The target is a DUF1573 domain-containing protein from Cytophagia, possibly just one domain of it.

Target sequence: MSYLKSFLWVCLAVGLACCGSNQDKAATASSLSDKMPKIVFEDSVKNVDFGALVEGDTVQRNFKFSNAGEFPLIINNVSTSCGCTVPQWPRDPIAPGESASIVVKFNSRGKVGSQAKAVSIYANTDPAVTEITFRAEVAPKAGL

Starting nanobody (VHH), numbered sequentially along the chain: EVQLVESGGGLVQAGGSLRLSCVASGIIPEDAILAWYRQPPGNERDWVATIWLKGTLYADSVKGRFTVSRDNAKNTLYLQMNSLEPEDTATYYCWDYLRRIWGQGTLVTVSS

Folding the sequences together gives this model.
């Protein structure tokens, strides 16, 4: 009987300190999906085919999206898995219902073979990080 | 109209801590989206952290070491910087996304 009381006491104390903070964050994020910005891409952003390239080619893809939420969308940063990938993104707030694009350029110099790359978008969204992934097949340049 | 003024920068040894402040000359709305940026010597400004009504976001290079917070009663944005590294040396700026206002900057130098 005393062991059950002790377990309940410890769980309650730890739960109140941790759960209250985590539940508030989780409940806030979950309950605000209609009053948050929401990135919605026009096309899939997973394992996008950048195509067959010859080493030294540079290719570009535009990833069109809209803010389907009810709050201004801010893209804080866009990071890449390597310097061979150069992102461009809107720096201004994107109003509810507005559309914009993230432009991704891939430079295949020094990247012969099968390539798989990622672009991470940091924004005031839930989840806070959205990932674009892409692939390319890079053939050696003739005479190299 | 509204001005942002950073303070709390200085020289600190690696492993040390600093707290930066960004004080607004007027009221910052509760729905403001506020950020810290930093400009290392000879480089472009890099995003550090963002705070807004529903949470906080951090760049990977500072996550777990830096904490952004705000005090609405004082119209002040804070950056608590712990476990500082020489790579954290930069001029730190505060930024209001919706009003497009930069602060003047405060220099942080982390010595080895």
């Amino acid at each position: 009987m005393s062991y059950l009381k002790s377990f309940l006491w410890v769980c309650l104390a730890v739960g109140l300190a941790c759960c209250g903070s985590n539940q508030d964050k989780a409940a806030t994020a979950s309950s605000l999906s209609d009053k948050m910005p929401k990135i919605v891409f026009e096309d899939s952003v997973k394992n996008v085919d950048f195509g067959a390239l010859v080493e030294g080619d540079t290719v570009q893809r535009n990833f069109k999206f809209s803010n389907a939420g009810e709050f201004p969308l801010i893209i804080n940063n866009v990071s890449t898995s390597c310097g061979c990938t150069v992102p461009q993104w809107p720096r201004d707030p994107i109003a509810p219902g507005e559309s914009a694009s993230i432009v991704v350029k891939f430079n295949s110099r020094g990247k012969v073979g099968s390539q798989a790359k990622a672009v991470s978008i940091y924004a005031n969204t839930d989840p806070a990080v959205t990932e674009i992934t892409f692939r390319a097949e890079v053939a050696p340049k003739a005479g190299l | 109209e509204v001005q942002l003024v950073e303070s709390g920068g200085g020289l600190v040894q690696a492993g040390g801590s600093l707290r930066l402040s960004c004080v607004a000359s007027g009221i910052i709305p509760e729905d403001a989206i506020l950020a810290w940026y930093r400009q290392p010597p000879g480089n472009e400004r890099d995003w550090v952290a963002t705070i807004w009504l529903k949470g906080t976001l951090y760049a990977d290079s500072v996550k777990g070491r830096f904490t952004v917070s705000r005090d609405n009663a004082k119209n002040t944005l804070y950056l608590q910087m712990n476990s500082l590294e020489p790579e954290d040396t930069a001029t730190y700026y505060c930024w209001d996304y919706l009003r497009r206002i930069w602060g003047q900057g405060t220099l942080v130098t982390v010595s080895s």

Nothing here is measured in an experiment: the structures and binding effects are all computational predictions.

The first trial is L57V, in the binder's CDR2, where the leucine rests against target A123 and A128. The substitution is predicted to strengthen binding. Valine keeps the contact with A128 and trades A123 for the target's Y122, so a compact, branched side chain probably fits better beside that aromatic ring. L57V is carried forward into the running best.

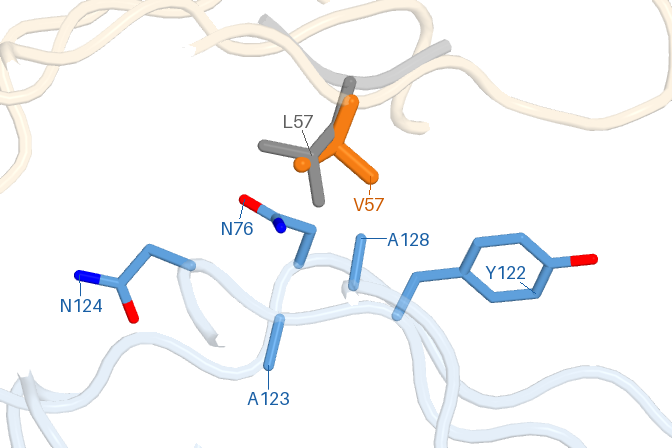
Binder L57V near target Y122, A123 and A128, with the old side chain in gray, the new one in orange and target residues in blue. Here and below, any dashes link polar atoms that lie close in one sampled model; only those that persist from model to model count as bonds in the text.

Trial 2 is K54L, also in CDR2. The lysine hydrogen-bonds to the backbone of target S33 and lies against S33 and M36. Computed binding goes up. Leucine touches only M36, giving up the hydrogen bond, which suggests that nonpolar contact with the methionine can be worth more than what lysine offers here. K54L joins the running best.

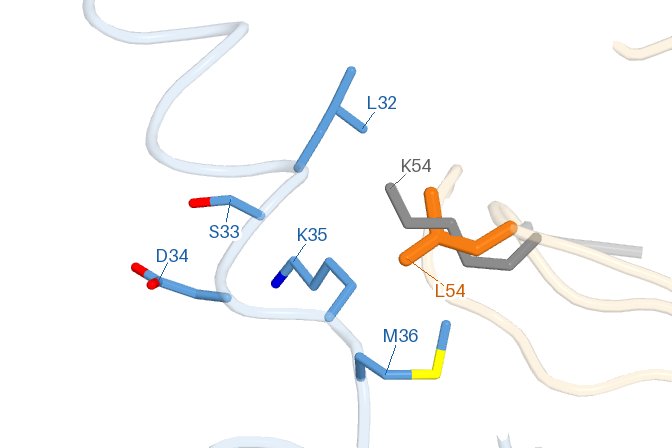
Binder K54L beside target S33 and M36.

Trial 3 combines L54I+V57D, replacing the binder residues that touch target M36 and target Y122 and A128, respectively. The variant is much less likely to bind, by the model, and no reliable pose emerges. Putting a charged carboxylate against a ring and a methyl group is a plausible cause, but the altered branching at 54 could contribute too. Neither substitution is kept.

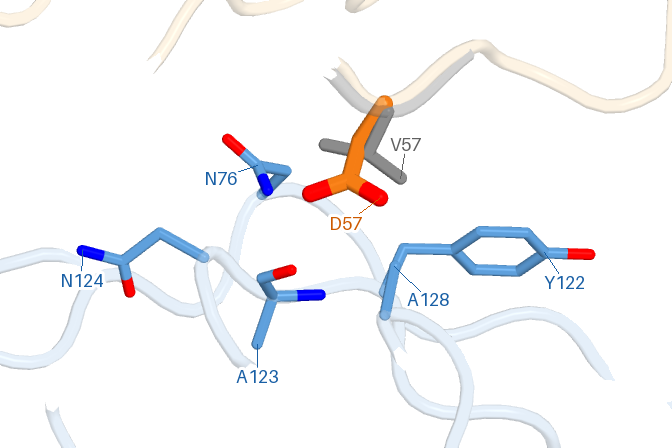
Binder V57D, laid onto the earlier design's pose, near target Y122 and A128.

In trial 4, L53I alters a CDR2 leucine that has no consistent contact with the target. Computed binding stays about the same. Isoleucine reaches target F71, while binder V57 loses touch with target Y122, so the gain and loss may cancel. The running best keeps L53.

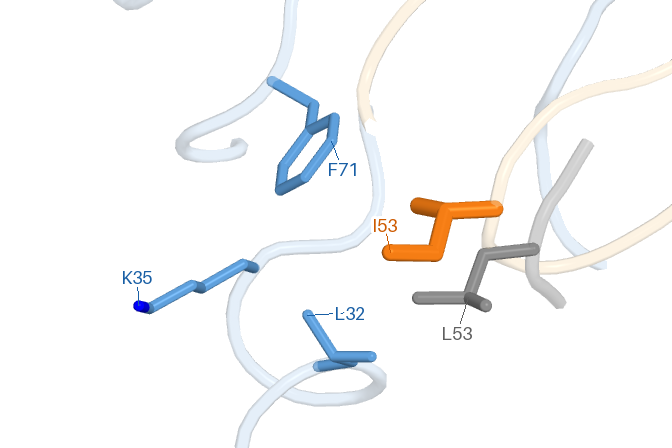
Binder L53I with target L32, K35 and F71.

Trial 5 moves to CDR1 with D31N, where the aspartate sits against target F71. This is predicted to weaken binding. Asparagine still touches F71, so the contacts don't explain the drop. Since the two side chains are nearly the same shape, the negative charge may matter, and D31 stays.

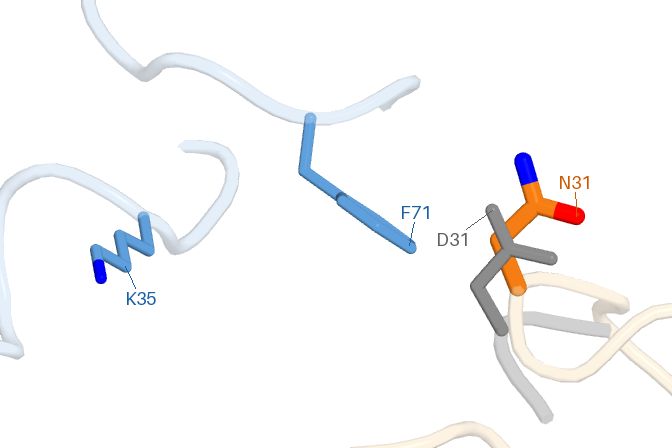
Binder D31N next to target K35 and F71.

Trial 6, D31E, replaces the same aspartate beside target F71. Computed binding falls sharply. Glutamate retains the charge but only grazes the ring, suggesting that its extra methylene is a poor fit and that charge alone is not enough. It is discarded.

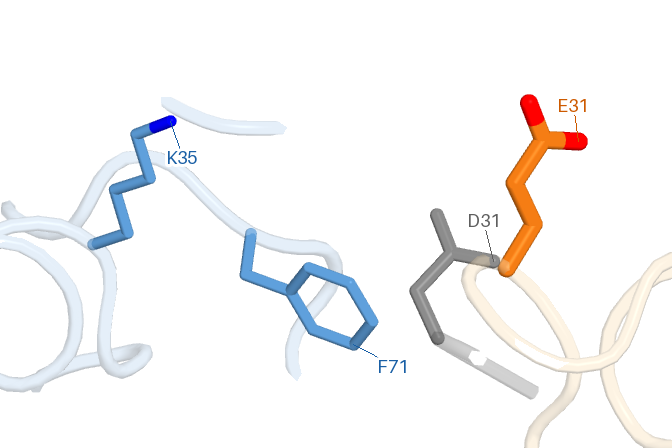
Binder D31E next to target K35 and F71.

Trial 7 is L98D in CDR3, whose leucine lies on the target prolines P72 and P93. The substitution is predicted to destabilize the complex severely, and the model cannot place the binder with confidence. Proline rings offer a nonpolar surface and no backbone NH, so a carboxylate there would probably shed water with little in return. L98 remains.

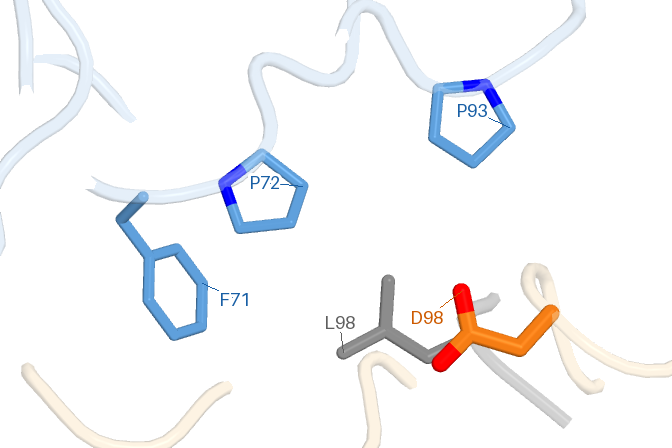
Binder L98D with target F71, P72 and P93.

Trial 8, R100K, changes the CDR3 arginine that forms a salt bridge with target D92. Predicted binding is essentially unchanged. Lysine makes the same bridge, so either positive group seems to serve. With nothing gained, the running best keeps R100.

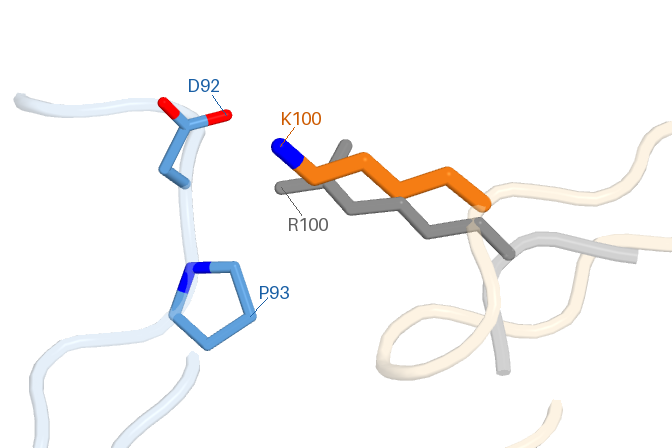
Binder R100K beside target D92 and P93.

Trial 9 is V57A, at the binder valine resting on target Y122 and A128. The model finds this variant far less likely to bind. Alanine loses those contacts and merely brushes target N76 and A123. Although going from leucine to valine is favorable, a lone methyl group appears too small to fill the site, and V57 is retained.

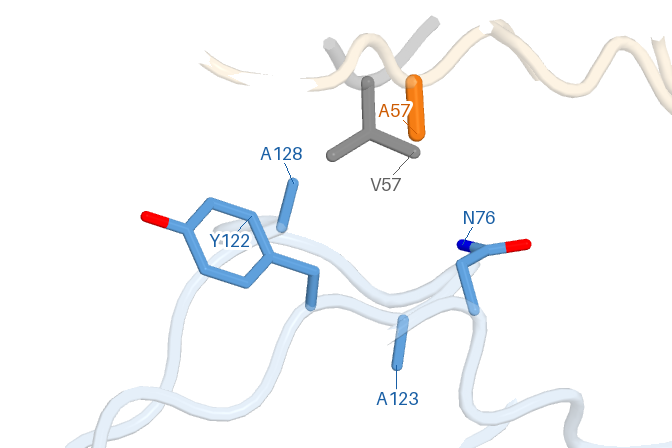
Binder V57A among target N76, Y122, A123 and A128.

In trial 10, I33F replaces the CDR1 isoleucine that sits against target F71 and I74. Computed binding goes down. Phenylalanine keeps I74 but touches P72 in place of F71. Elsewhere, binder L54 picks up target F71, binder D31 loses it, and binder V57 comes away from target Y122 and A128. Changes this widespread suggest that the larger ring shifts how the whole nanobody sits. I33 stays.

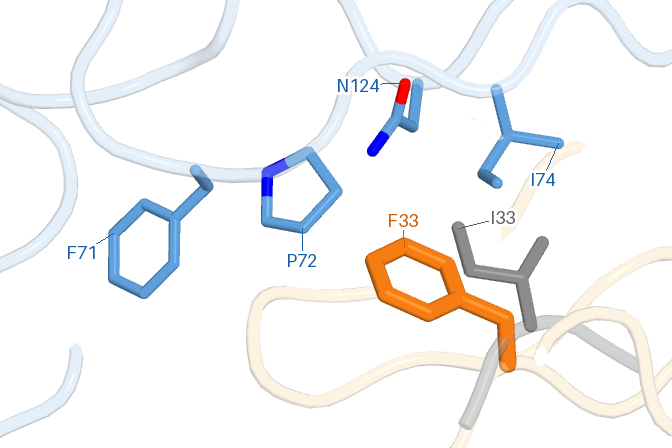
Binder I33F with target F71, P72 and I74.

Trial 11 pairs I33L+Y97E. Binder I33 touches target F71 and I74, while Y97 in CDR3 also lies on I74 and hydrogen-bonds to target N76. Together the substitutions are predicted to weaken binding greatly, leaving no dependable pose. Both disturb the cover over I74, and exchanging an aromatic ring for a charge looks the harsher change, though neither is tested alone. Both are dropped.

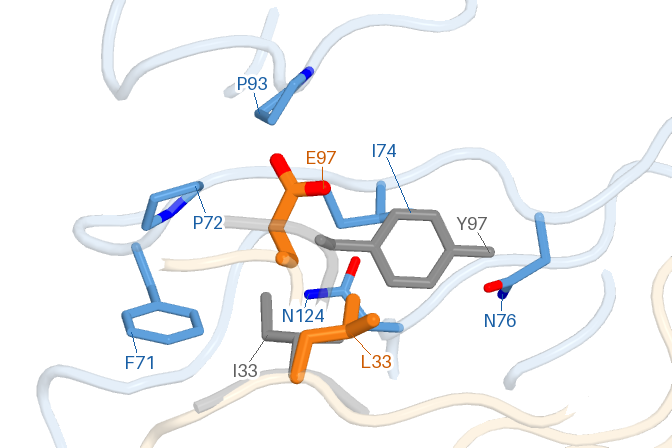
Binder I33L+Y97E, laid onto the earlier design's pose, near target F71, I74 and N76.

Trial 12, L98I, returns to the binder leucine on target P72 and P93. By the model, the variant is less likely to bind. Isoleucine still touches both prolines, but binder V57 loses target Y122. That loss also accompanies the neutral L53I, so it is not a full explanation. Leucine's shape may matter along with its nonpolar character, and it is kept.

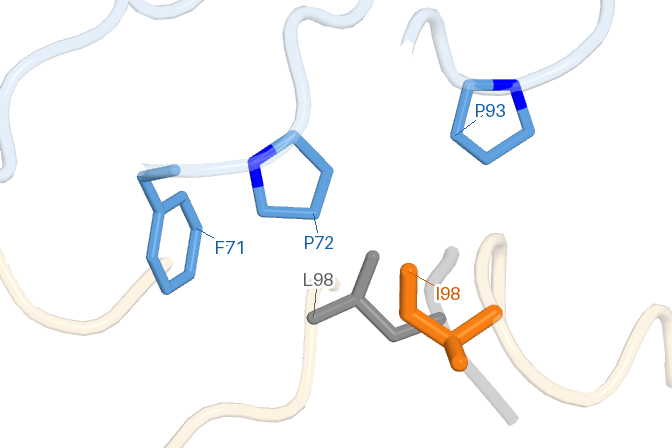
Binder L98I with target F71, P72 and P93.

Trial 13 is R100Q, again at the binder arginine paired with target D92. It is predicted to destabilize the complex. Glutamine makes only glancing contact with D92 and P93, and the salt bridge is gone. Set beside the lysine result, this points to positive charge as the useful feature, so R100 remains.

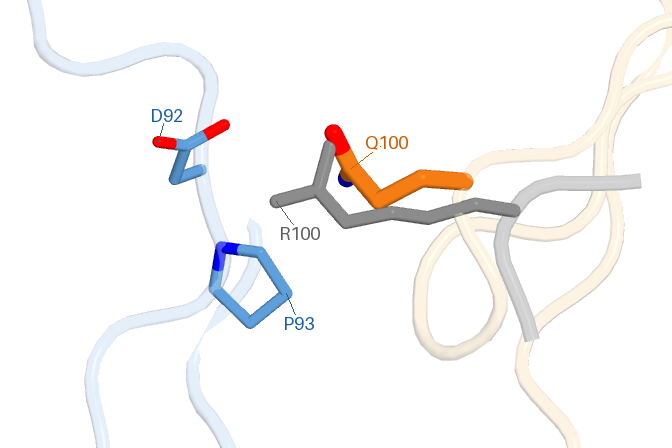
Binder R100Q beside target D92 and P93.

Trial 14 tries D31V at the binder aspartate next to target F71. Computed binding drops steeply. Valine hardly reaches the ring, even though a nonpolar side chain might seem a natural partner for phenylalanine. With asparagine, glutamate and valine all faring worse, the position appears to need aspartate's particular combination of shape and charge. D31 is retained.

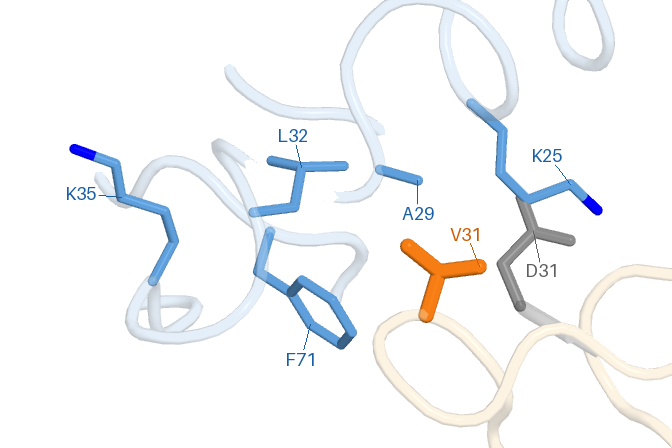
Binder D31V with target L32, K35 and F71 among the surrounding residues.

Trial 15 makes L53Y+L54R in CDR2. Binder L53 has no lasting target contact, and L54 touches only target M36. The pair is predicted to strengthen binding. Y53 hydrogen-bonds to the backbone of target L32 and K35 and nestles against L32, S33 and F71. R54 keeps M36 and restores the contact and backbone hydrogen bond that lysine made with target S33. Binder E30 and D31 now touch target L32 as well.

The likely benefit is that the binder now grips the short target helix spanning L32 to D34, using side chains that offer both packing surface and hydrogen-bond donors. The gain cannot be assigned to either substitution alone, and both enter the running best.

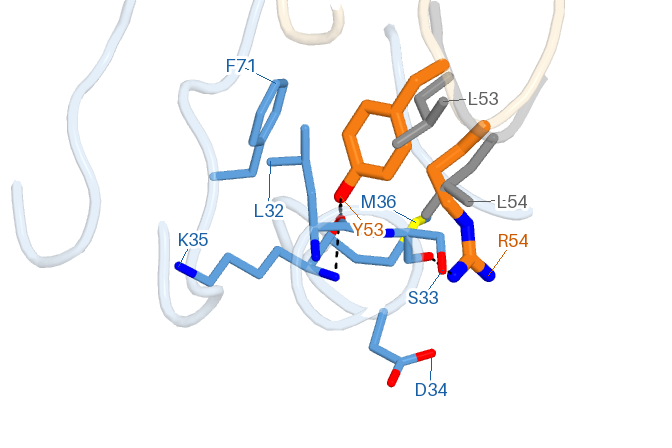
Binder L53Y+L54R with target L32, S33, K35, M36 and F71.

Trial 16 is Y53L+V57Y. Binder Y53 engages target L32, S33, K35 and F71, and V57 rests on target Y122 and A128. Computed binding goes down by a large margin. L53 loses the hydrogen bonds and only skims L32, while Y57 keeps A128 but meets N124 instead of Y122. The looser hold on the helix and the extra bulk at 57 could both be responsible. The running best is unchanged.

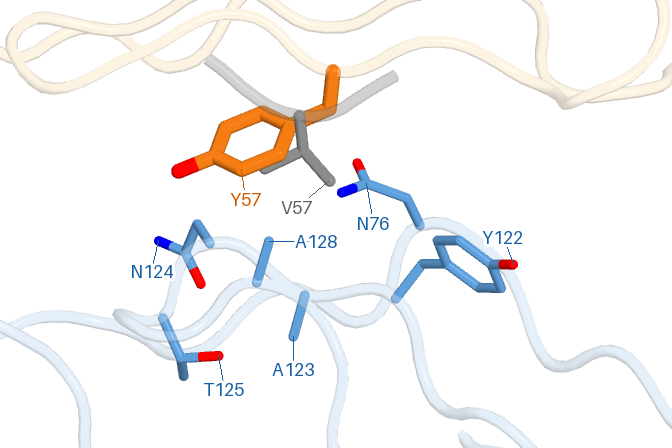
Binder V57Y near target Y122, N124 and A128.

Trial 17 is R54L+V57Y. Binder R54 hydrogen-bonds to the target's S33 backbone and touches S33 and M36, and V57 again starts against Y122 and A128. This pair is predicted to destabilize the complex greatly. L54 touches target L32 and M36, and Y57 lies on A123, N124 and A128, away from Y122. Binder E30 and D31 lose target L32, and Y53 loses its hydrogen bond to that residue's backbone. Since leucine at 54 is favorable earlier and V57Y appears in both of these failed pairs, an oversized residue at 57 is the leading suspect, though it is never tested alone. Neither substitution is kept.

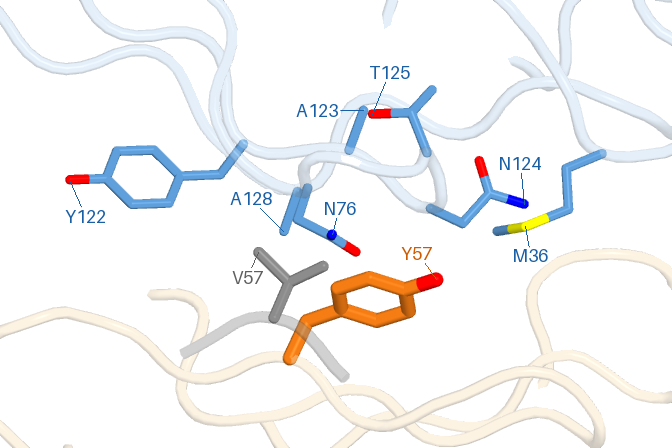
Binder V57Y near target Y122, A123, N124 and A128.

The best design overall comes from trial 15 and carries L53Y+K54R+L57V relative to the start. It is predicted to bind far better than the starting nanobody, with a confidently modelled interface.

Final sequence: EVQLVESGGGLVQAGGSLRLSCVASGIIPEDAILAWYRQPPGNERDWVATIWYRGTVYADSVKGRFTVSRDNAKNTLYLQMNSLEPEDTATYYCWDYLRRIWGQGTLVTVSS

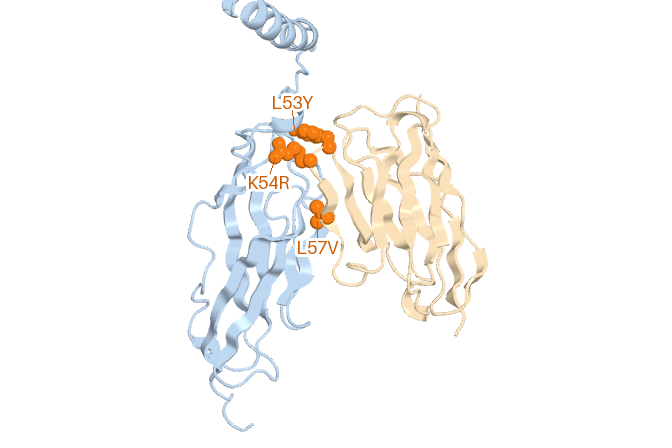
The whole final complex, with the target in pale blue, the binder in pale orange and side chains that differ from the start as orange spheres.

Against this target, the predictions favor closely fitted nonpolar contacts supported by hydrogen bonds and a salt bridge. The target patch formed by F71, P72, I74 and P93 is best covered by binder I33, Y97 and L98, with aspartate at 31 beside F71. Target Y122 and A128 suit a compact valine at binder 57, and target D92 calls for arginine or lysine at 100. Around target L32 to M36, the favored pairing is tyrosine at 53 with arginine at 54, both able to hydrogen-bond to the backbone.

The modelled interface also includes binder W52 on target M36, P37, F71 and N124, binder W47 on target N76, N77 and Y122, and hydrogen bonds from binder T50 to N76 and D60 to Y122. Those binder positions are never varied, so their preferences are unknown.

The predictions argue against acidic residues on the nonpolar patches, most clearly at binder 98 and, from paired substitutions only, at 57 and 97. They also disfavor alanine and probably tyrosine at 57, phenylalanine at 33, and losing the positive charge at 100. Even conservative swaps such as D31E and L98I lower computed binding, so shape deserves as much attention here as chemical class.